# Fitting a minibinder to a plasmid stabilization system protein

How can a small protein grip a surface that offers so many alanines? The site on this target, a plasmid stabilization system protein, combines short nonpolar side chains on helices with a strand edge and scattered charges. A binder must cover the nonpolar patches closely while leaving the polar groups access to partners or water.

Target sequence: MRLVYSQEAVADLVRLRDFIADHDPTAAARVAADLIARIDSLCAFPEMGRGVAQALQPDSIRDFIFGKYVVRYTVQGTALVILRIWHHFESSRDSA

Starting binder, 63 residues: DEAEKLKEYVKNGNPEKIPFSKDEILEVLNEISPKYGEQFKEIFKKMSLSSALILFYLFADLQ

Here is the predicted structure of the unmutated complex.
Amino acid sequence: MRLVYSQEAVADLVRLRDFIADHDPTAAARVAADLIARIDSLCAFPEMGRGVAQALQPDSIRDFIFGKYVVRYTVQGTALVILRIWHHFESSRDSA
Amino acid sequence: DEAEKLKEYVKNGNPEKIPFSKDEILEVLNEISPKYGEQFKEIFKKMSLSSALILFYLFADLQ
């Protein structure tokens, strides 16, 4: 199963990196590497996340929670597509 | 120049057909940011190609 990051997810990661680096520059690299490694593990267990109740097909979009972070993803054929990533404190992915 | 190609690919390339190896990505990272190249070299071995490229992208600008 292939792992694909959407442009929105890349932008989310940049924003999260900047947020962490602003408070603790050395932590940003460690946290980002750890988060990305956990996202990689989703390919082995793509059903591990919870279905999103608001999706037209609940099983089509899932959220995986890792510590303070939520990773929203979907499976499209043989690809696991990362849609959004946000900090739990944000409670949603509507920020630009 | 190589770093710019990698960054441009993240923004505009086909994420399903990444034309770089993890070794190439790490080599470029080591050139522009030896600190992050050393920090990420072991984890790159375990990562997918897609994840390694994104991690490069996140920290290539920070030098």

All structures and outcomes here come from calculation, not from experiment. Each trial mutates the binder and is compared with the best design so far, initially the starting one.

## Trial 1: Met47→Leu and Ser51→Pro

Binder Met47, in a loop, rests on target Ile36, while Ser51, in helix 4, hydrogen-bonds to target Tyr5 and Asp40. Predicted affinity is lower, and the pair is dropped. Leu47 additionally reaches target Ala37 and Asp40, but Pro51 merely leans on target Leu3 and Asp40. Proline cannot donate hydrogen bonds, a plausible cause of the loss.

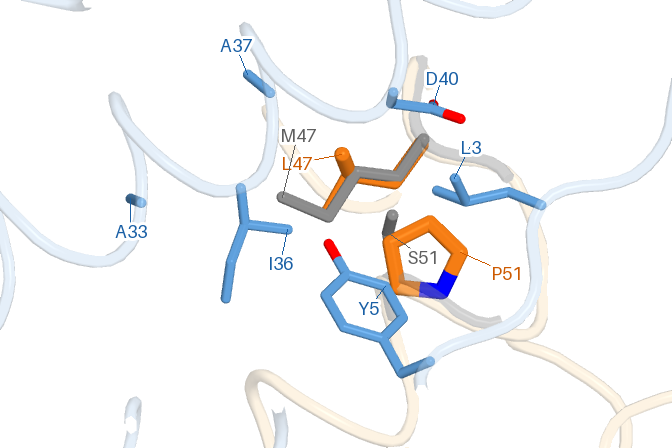
Ser51→Pro and Met47→Leu near target Tyr5, Ile36 and Asp40, with old side chains gray, new ones orange and target residues blue. These views use one predicted model apiece and draw its polar contacts as dashes; the text counts only contacts that most of the models share.

## Trial 2: Lys46→Glu and Leu58→Ser

Binder Lys46 grazes target Asp40; Leu58, in helix 4, covers target Leu13 and Val14. The calculation strongly disfavors the pair. Ser58 keeps the backbone hydrogen bond to target Arg17 but loses the packing, and Glu46 has no lasting contact. Uncovering a nonpolar patch probably hurts, as may placing an acid near Asp40.

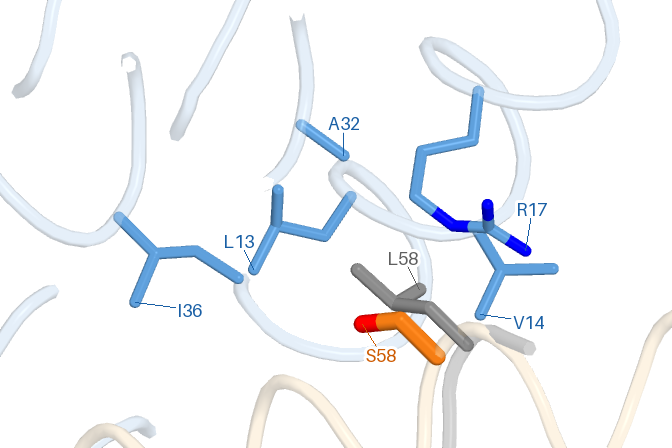
Leu58→Ser beside target Leu13, Val14 and Arg17.

## Trial 3: Glu16→Lys and Leu55→Gln

Binder Glu16, in a loop, forms a salt bridge with target Arg2 and touches Val4. Leu55, in helix 4, lies on target Ala32, Ala33 and Ile36. This variant comes out behind in the prediction. The salt bridge disappears and Gln55 loses Ala32, although binder Asp61 now pairs with target Arg17. Either the charge reversal or an amide on a nonpolar surface could be responsible.

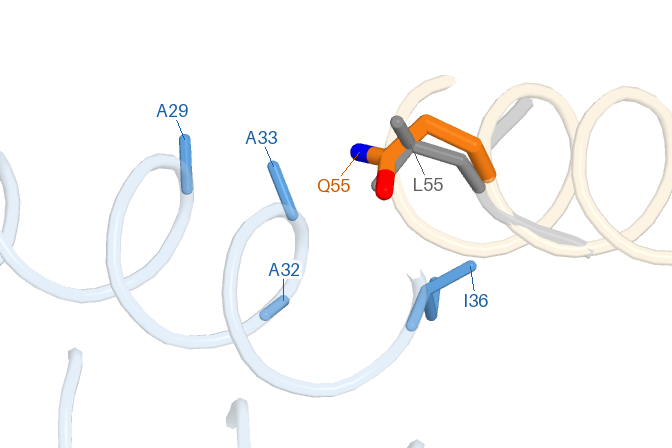
Leu55→Gln facing target Ala32, Ala33 and Ile36.

## Trial 4: Lys11→His and Glu16→Phe

Binder Lys11, in helix 1, brushes target Gln7, and Glu16 pairs with target Arg2. The pair is predicted to be tolerated, without gain, and is not kept. His11 remains peripheral. Phe16 hydrogen-bonds to Arg2 through its backbone and lies against target Val4 and Ala79, which may compensate for the missing salt bridge.

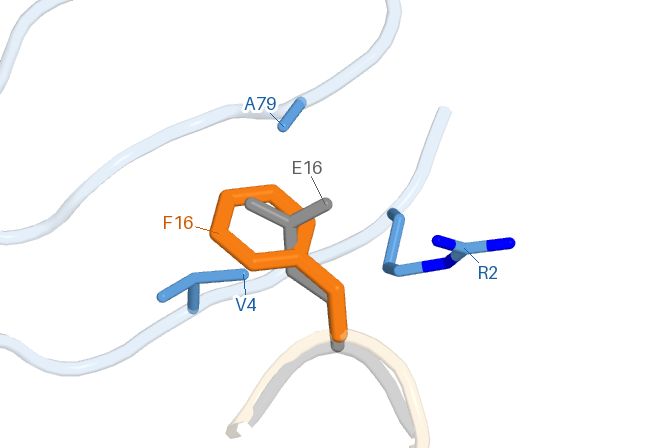
Glu16→Phe near target Arg2, Val4 and Ala79.

## Trial 5: Met47→Leu and Ser48→Met

Binder Met47 touches target Ile36, and its loop neighbor Ser48 hydrogen-bonds to target Asp40 through side chain and backbone. Predicted affinity is higher, making this the best design so far. Leu47 spreads over target Ile36, Ala37 and Asp40. Met48 retains the backbone bond and nestles against target Arg2, Leu3, Asp40 and Cys43. Broader packing probably helps, though this trial cannot divide the credit.

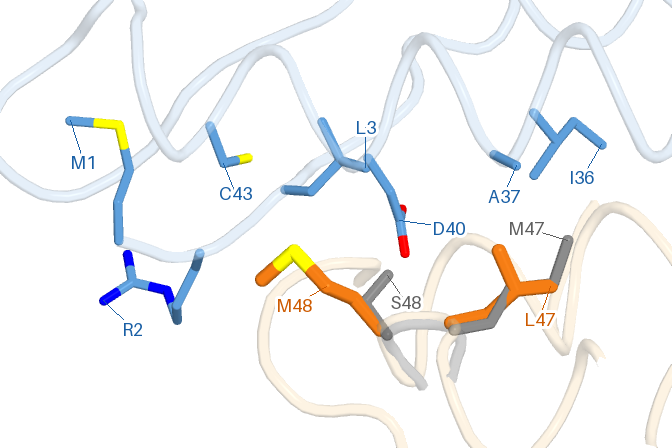
Ser48→Met and Met47→Leu among target Leu3, Ile36, Ala37, Asp40 and Cys43.

## Trial 6: Pro15→Lys and Phe40→Val

Binder Pro15, in a loop, sits on target Val4, while Phe40, in helix 3, covers target Ala29 and Ala33. The variant ranks lower. Lys15 only skims target Tyr5, and Val40 has no persistent contact. Both mutations give up nonpolar packing, so either could explain the decline.

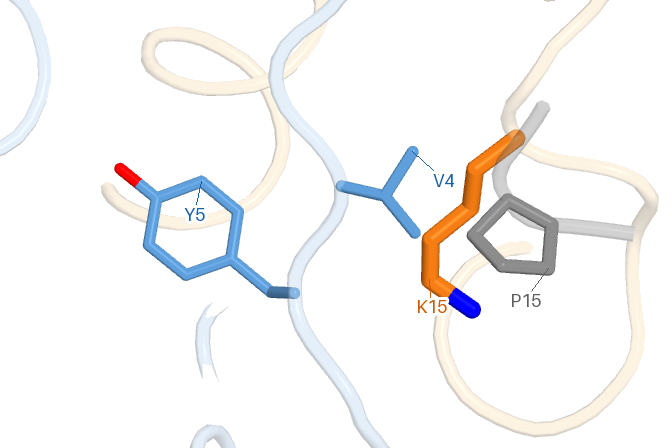
Pro15→Lys beside target Val4 and Tyr5.

## Trial 7: Gln39→Met

Binder Gln39, in helix 3, lightly touches target Ala29 and Arg30. The mutation is predicted to be very damaging. Met39 finds no steady partner, and the distant contacts of binder Pro15 with target Val4 and of Glu16 with target Arg2 vanish. This suggests a shift in how the binder sits, which the local contacts do not explain.

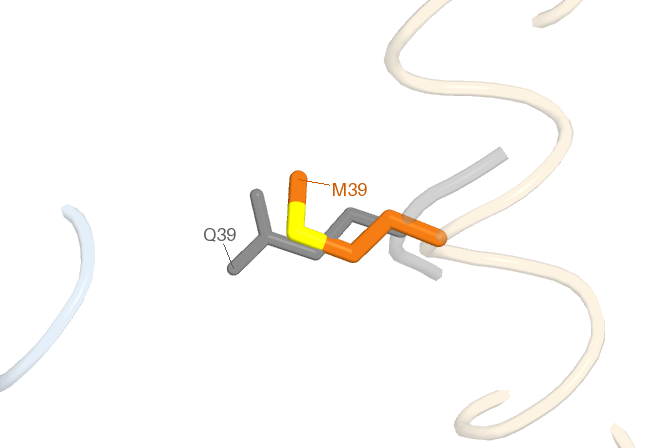
Gln39→Met, with the old binder laid onto the new pose and no target residue close enough to draw.

## Trial 8: Leu55→Thr

Binder Leu55 fills the space over target Ala32, Ala33 and Ile36. With threonine the design ranks far lower, and the calculation cannot place it reliably on the target. Threonine is shorter, polar and less suited to a helix, so it probably covers this patch poorly.

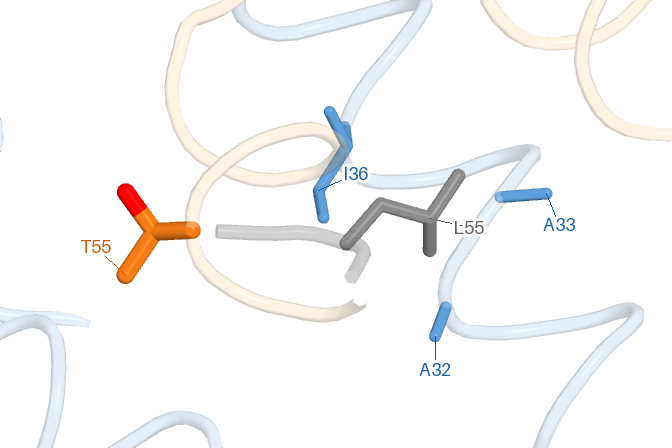
Leu55→Thr near target Ala32, Ala33 and Ile36, with the variant laid onto the earlier design's pose.

## Trial 9: Phe59→Leu

Binder Phe59, late in helix 4, contacts target Arg17, Ala28, Ala29 and Ala32. The calculation favors the mutation, which joins Leu47 and Met48 in the best design so far. Leu59 itself touches only Ala29. Elsewhere, binder Phe40 gains packing against target Arg30, Ser51 against Asp40 and Ile54 against Ile36, while binder Ile43 and Leu47 lose theirs against target Ala33 and Ala37, respectively. Removing the ring may let the helices settle more comfortably.

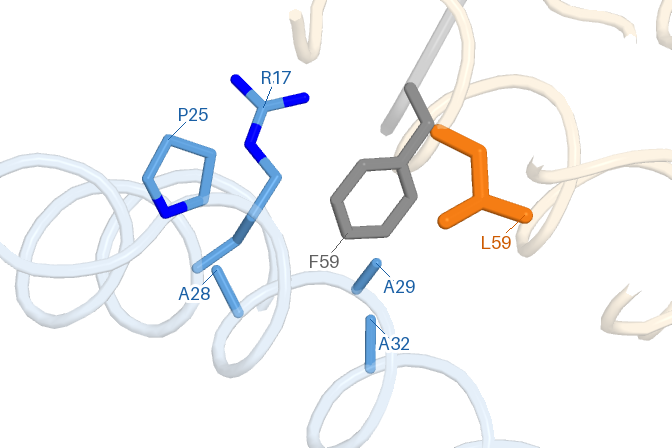
Phe59→Leu beside target Arg17, Ala28, Ala29 and Ala32.

## Trial 10: Phe40→Ile

Binder Phe40 now spans target Ala29, Arg30 and Ala33. Predicted affinity is much lower. Ile40 hardly reaches the alanines, and binder Ser50 and Ser51 stop packing against target Tyr5. As with valine earlier, a smaller, branched side chain seems unable to bridge the gap that the ring fills.

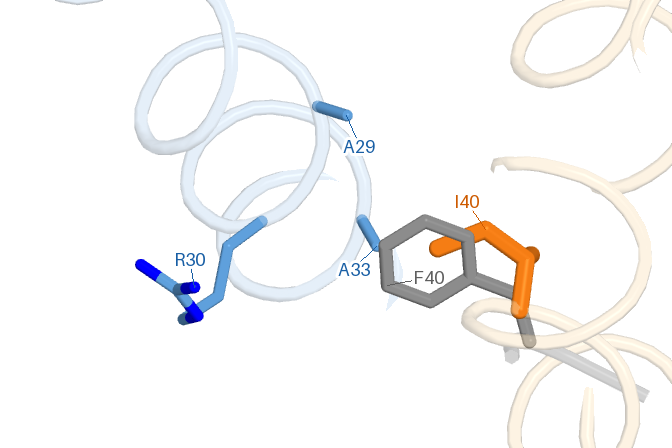
Phe40→Ile opposite target Ala29, Arg30 and Ala33.

## Trial 11: Phe44→Ile and Ile54→Val

Binder Phe44, in helix 3, has no steady target contact; Ile54, in helix 4, touches target Tyr5 and Ile36. The pair comes out far behind in the prediction. Ile44 stays off the target, Val54 keeps only Ile36, and binder Ser50 and Ser51 also lose packing against Tyr5. Phe44 may support the binder's fold, but the two effects cannot be separated here.

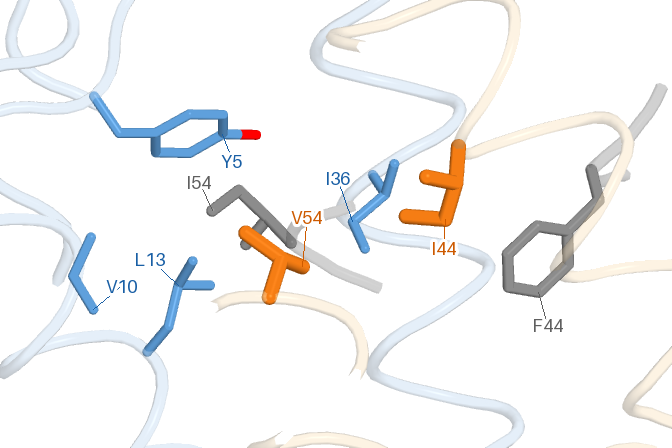
Ile54→Val and Phe44→Ile, shown with target Tyr5, Val10, Leu13 and Ile36.

## Trial 12: Ile43→Thr

Binder Ile43, in helix 3, by now only grazes target Ala33. Predicted affinity is essentially unchanged, so isoleucine stays. Thr43 makes no lasting contact, suggesting that this position contributes little to the interface.

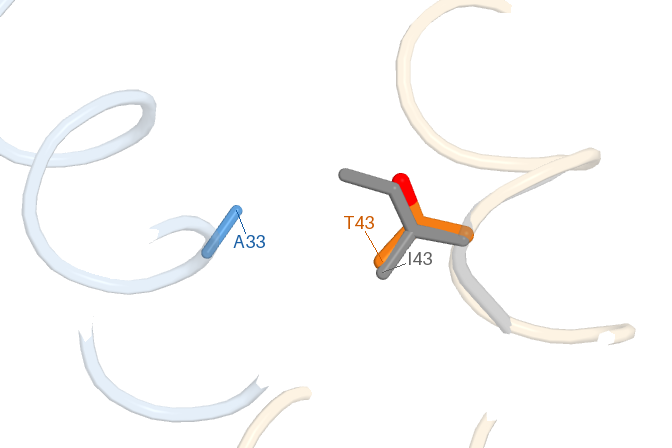
Ile43→Thr near target Ala33.

## Trial 13: Met48→Ser

Binder Met48 lies against target Arg2, Leu3, Asp40 and Cys43. Restoring serine ranks about the same, and methionine is retained. Ser48 keeps the backbone bond to Asp40 and exchanges the packing for a side-chain hydrogen bond to it. The trade seems even, hinting that Leu47 mattered more in trial 5, although position 59 has since changed.

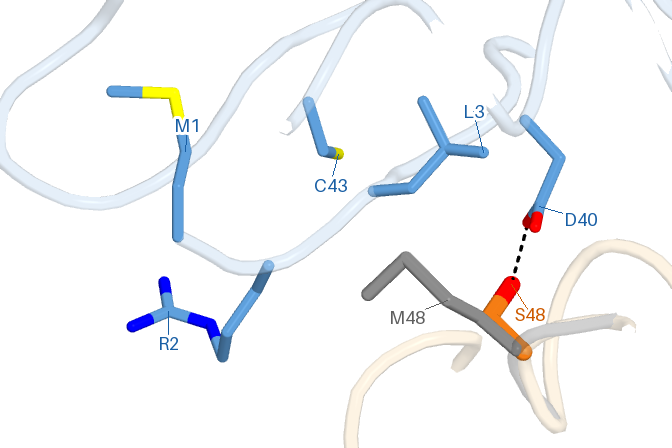
Met48→Ser beside target Arg2, Leu3, Asp40 and Cys43.

## Trial 14: Ile18→Val and Ile54→Val

Binder Ile18, in a loop, has no regular target contact, while Ile54 bridges target Tyr5 and Ile36. The pair is strongly disfavored by the calculation. Val18 remains off the interface, Val54 keeps only Tyr5, and binder Ser50 stops packing against that ring. Trimming both side chains may loosen the binder, but neither can be singled out.

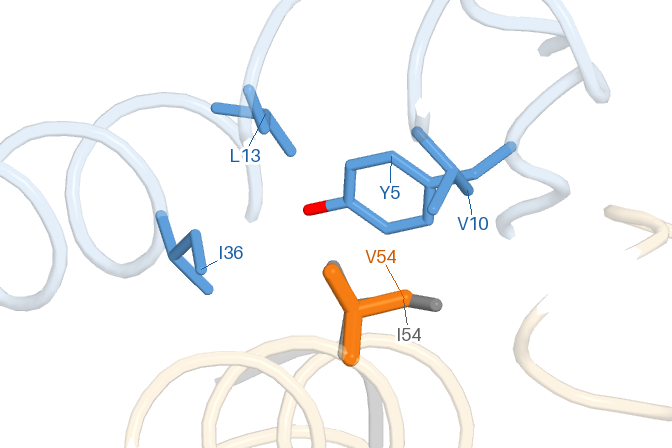
Ile54→Val among target Tyr5, Val10, Leu13 and Ile36.

## Trial 15: Met48→Ser and Leu55→Phe

Binder Met48 packs around target Leu3 and Asp40, and Leu55 covers target Ala32, Ala33 and Ile36. The variant comes out level in the prediction and is not adopted. Ser48 again hydrogen-bonds to Asp40, and Phe55 covers the same residues as leucine. Set beside glutamine and threonine, this suggests that position 55 needs nonpolar bulk, with some freedom of shape.

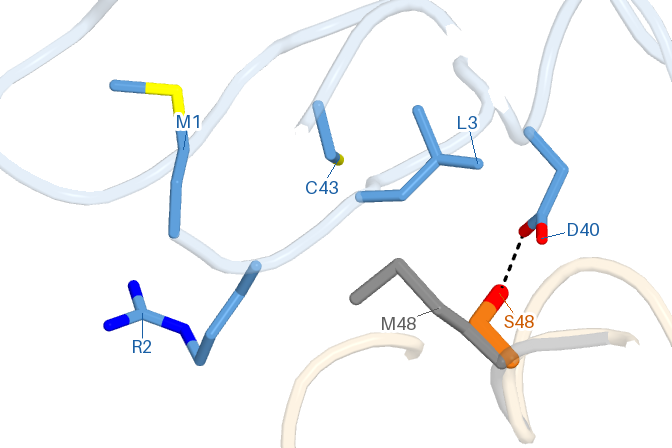
Met48→Ser near target Leu3, Asp40 and Cys43.

## Trial 16: Met48→Ser and Ile54→Val

Binder Met48 adjoins target Asp40, and Ile54 rests on target Tyr5 and Ile36. The calculation finds little difference, leaving the best design so far in place. Ser48 bonds to Asp40, Val54 holds both of isoleucine's partners, and binder Leu47 and Gln63 pick up target Ala37 and Pro25, respectively. Valine can evidently fit, so the losses in trials 11 and 14 may reflect the accompanying mutations or the combinations.

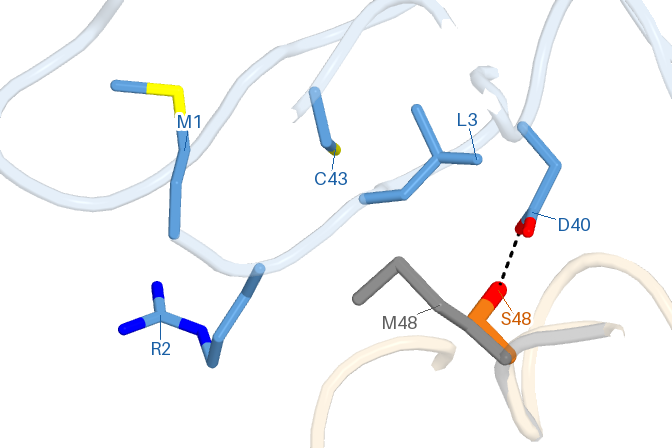
Met48→Ser with target Arg2, Leu3 and Asp40.

## Trial 17: Glu2→Ile

Binder Glu2, at the start of helix 1, makes no steady contact with the target. The mutant ranks much lower. Ile2 makes none either, so the contacts offer no explanation. One possibility is that glutamate stabilizes the helix's amino end.

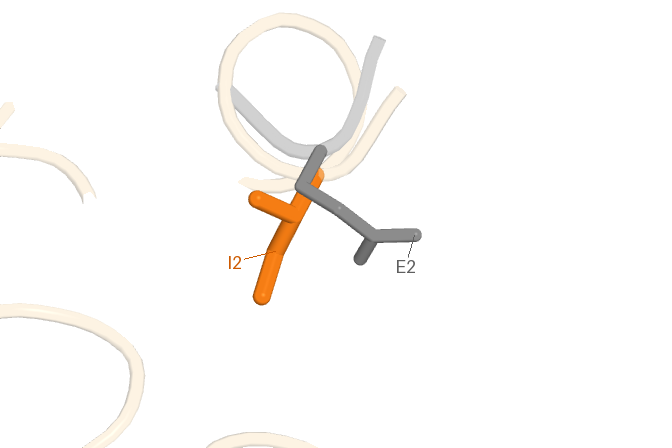
Glu2→Ile, with no target residue near enough to draw.

## Trial 18: Leu62→Ala

Binder Leu62, in the tail after helix 4, lies against target Arg17, Ala28 and Ala29. The mutation is predicted to be severely damaging, and no dependable bound arrangement emerges. A methyl group is probably too short to anchor this end of the interface.

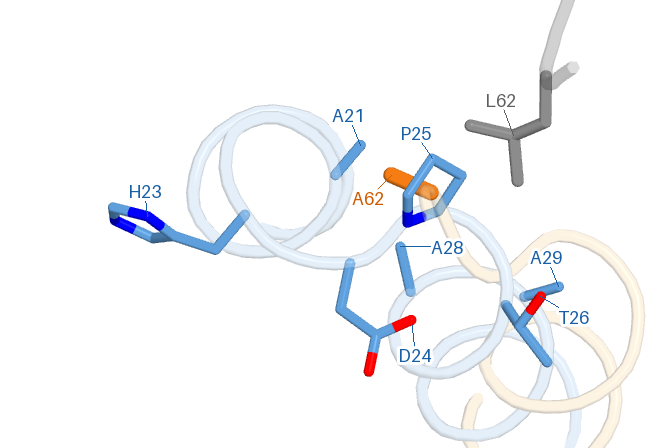
Leu62→Ala near target Ala21, Pro25, Ala28 and Ala29, with the variant laid onto the earlier design's pose.

## The resulting design

The best design overall comes from trial 9 and carries Met47→Leu, Ser48→Met and Phe59→Leu. Its predicted affinity is far higher than that of the starting binder, and its interface is modelled with confidence.

Final sequence: DEAEKLKEYVKNGNPEKIPFSKDEILEVLNEISPKYGEQFKEIFKKLMLSSALILFYLLADLQ

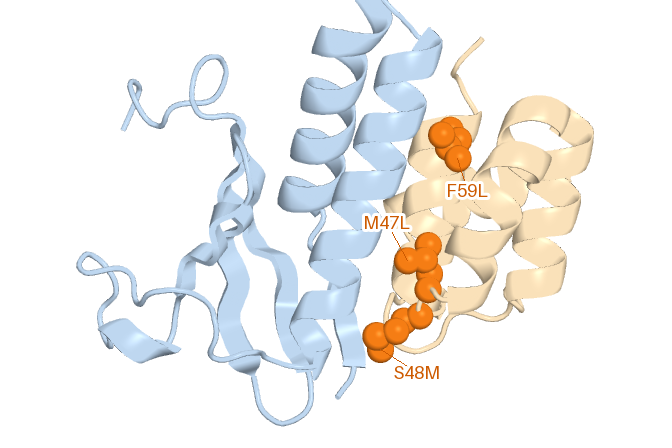
The final complex, with the target pale blue, the binder pale orange and side chains that differ from the start as orange spheres.

## What this target wants

The predictions favor sizeable nonpolar side chains over the target's alanine-rich helix: binder Phe40 across target Ala29 and Ala33, leucine or phenylalanine at binder position 55 over target Ala32 and Ile36, and binder Leu62 by target Arg17 and Ala28. Bulk has limits, since leucine ranks above phenylalanine at binder position 59. With less direct evidence, they also favor binder Leu58 on target Leu13 and Val14, and binder Leu47 on target Ile36.

Around target Tyr5 and Asp40, the favored designs keep the hydrogen bonds of binder Ser51, with isoleucine at position 54, where valine is tolerated in only one combination. Binder position 48 accepts methionine or serine, both bonding to Asp40 through the backbone.

The calculations argue against shrinking the nonpolar anchors or making them polar, and probably against proline at binder position 51. They also caution against assuming that residues with little target contact are free to change: nonpolar replacements for binder Glu2 and Gln39 both sharply lower predicted affinity.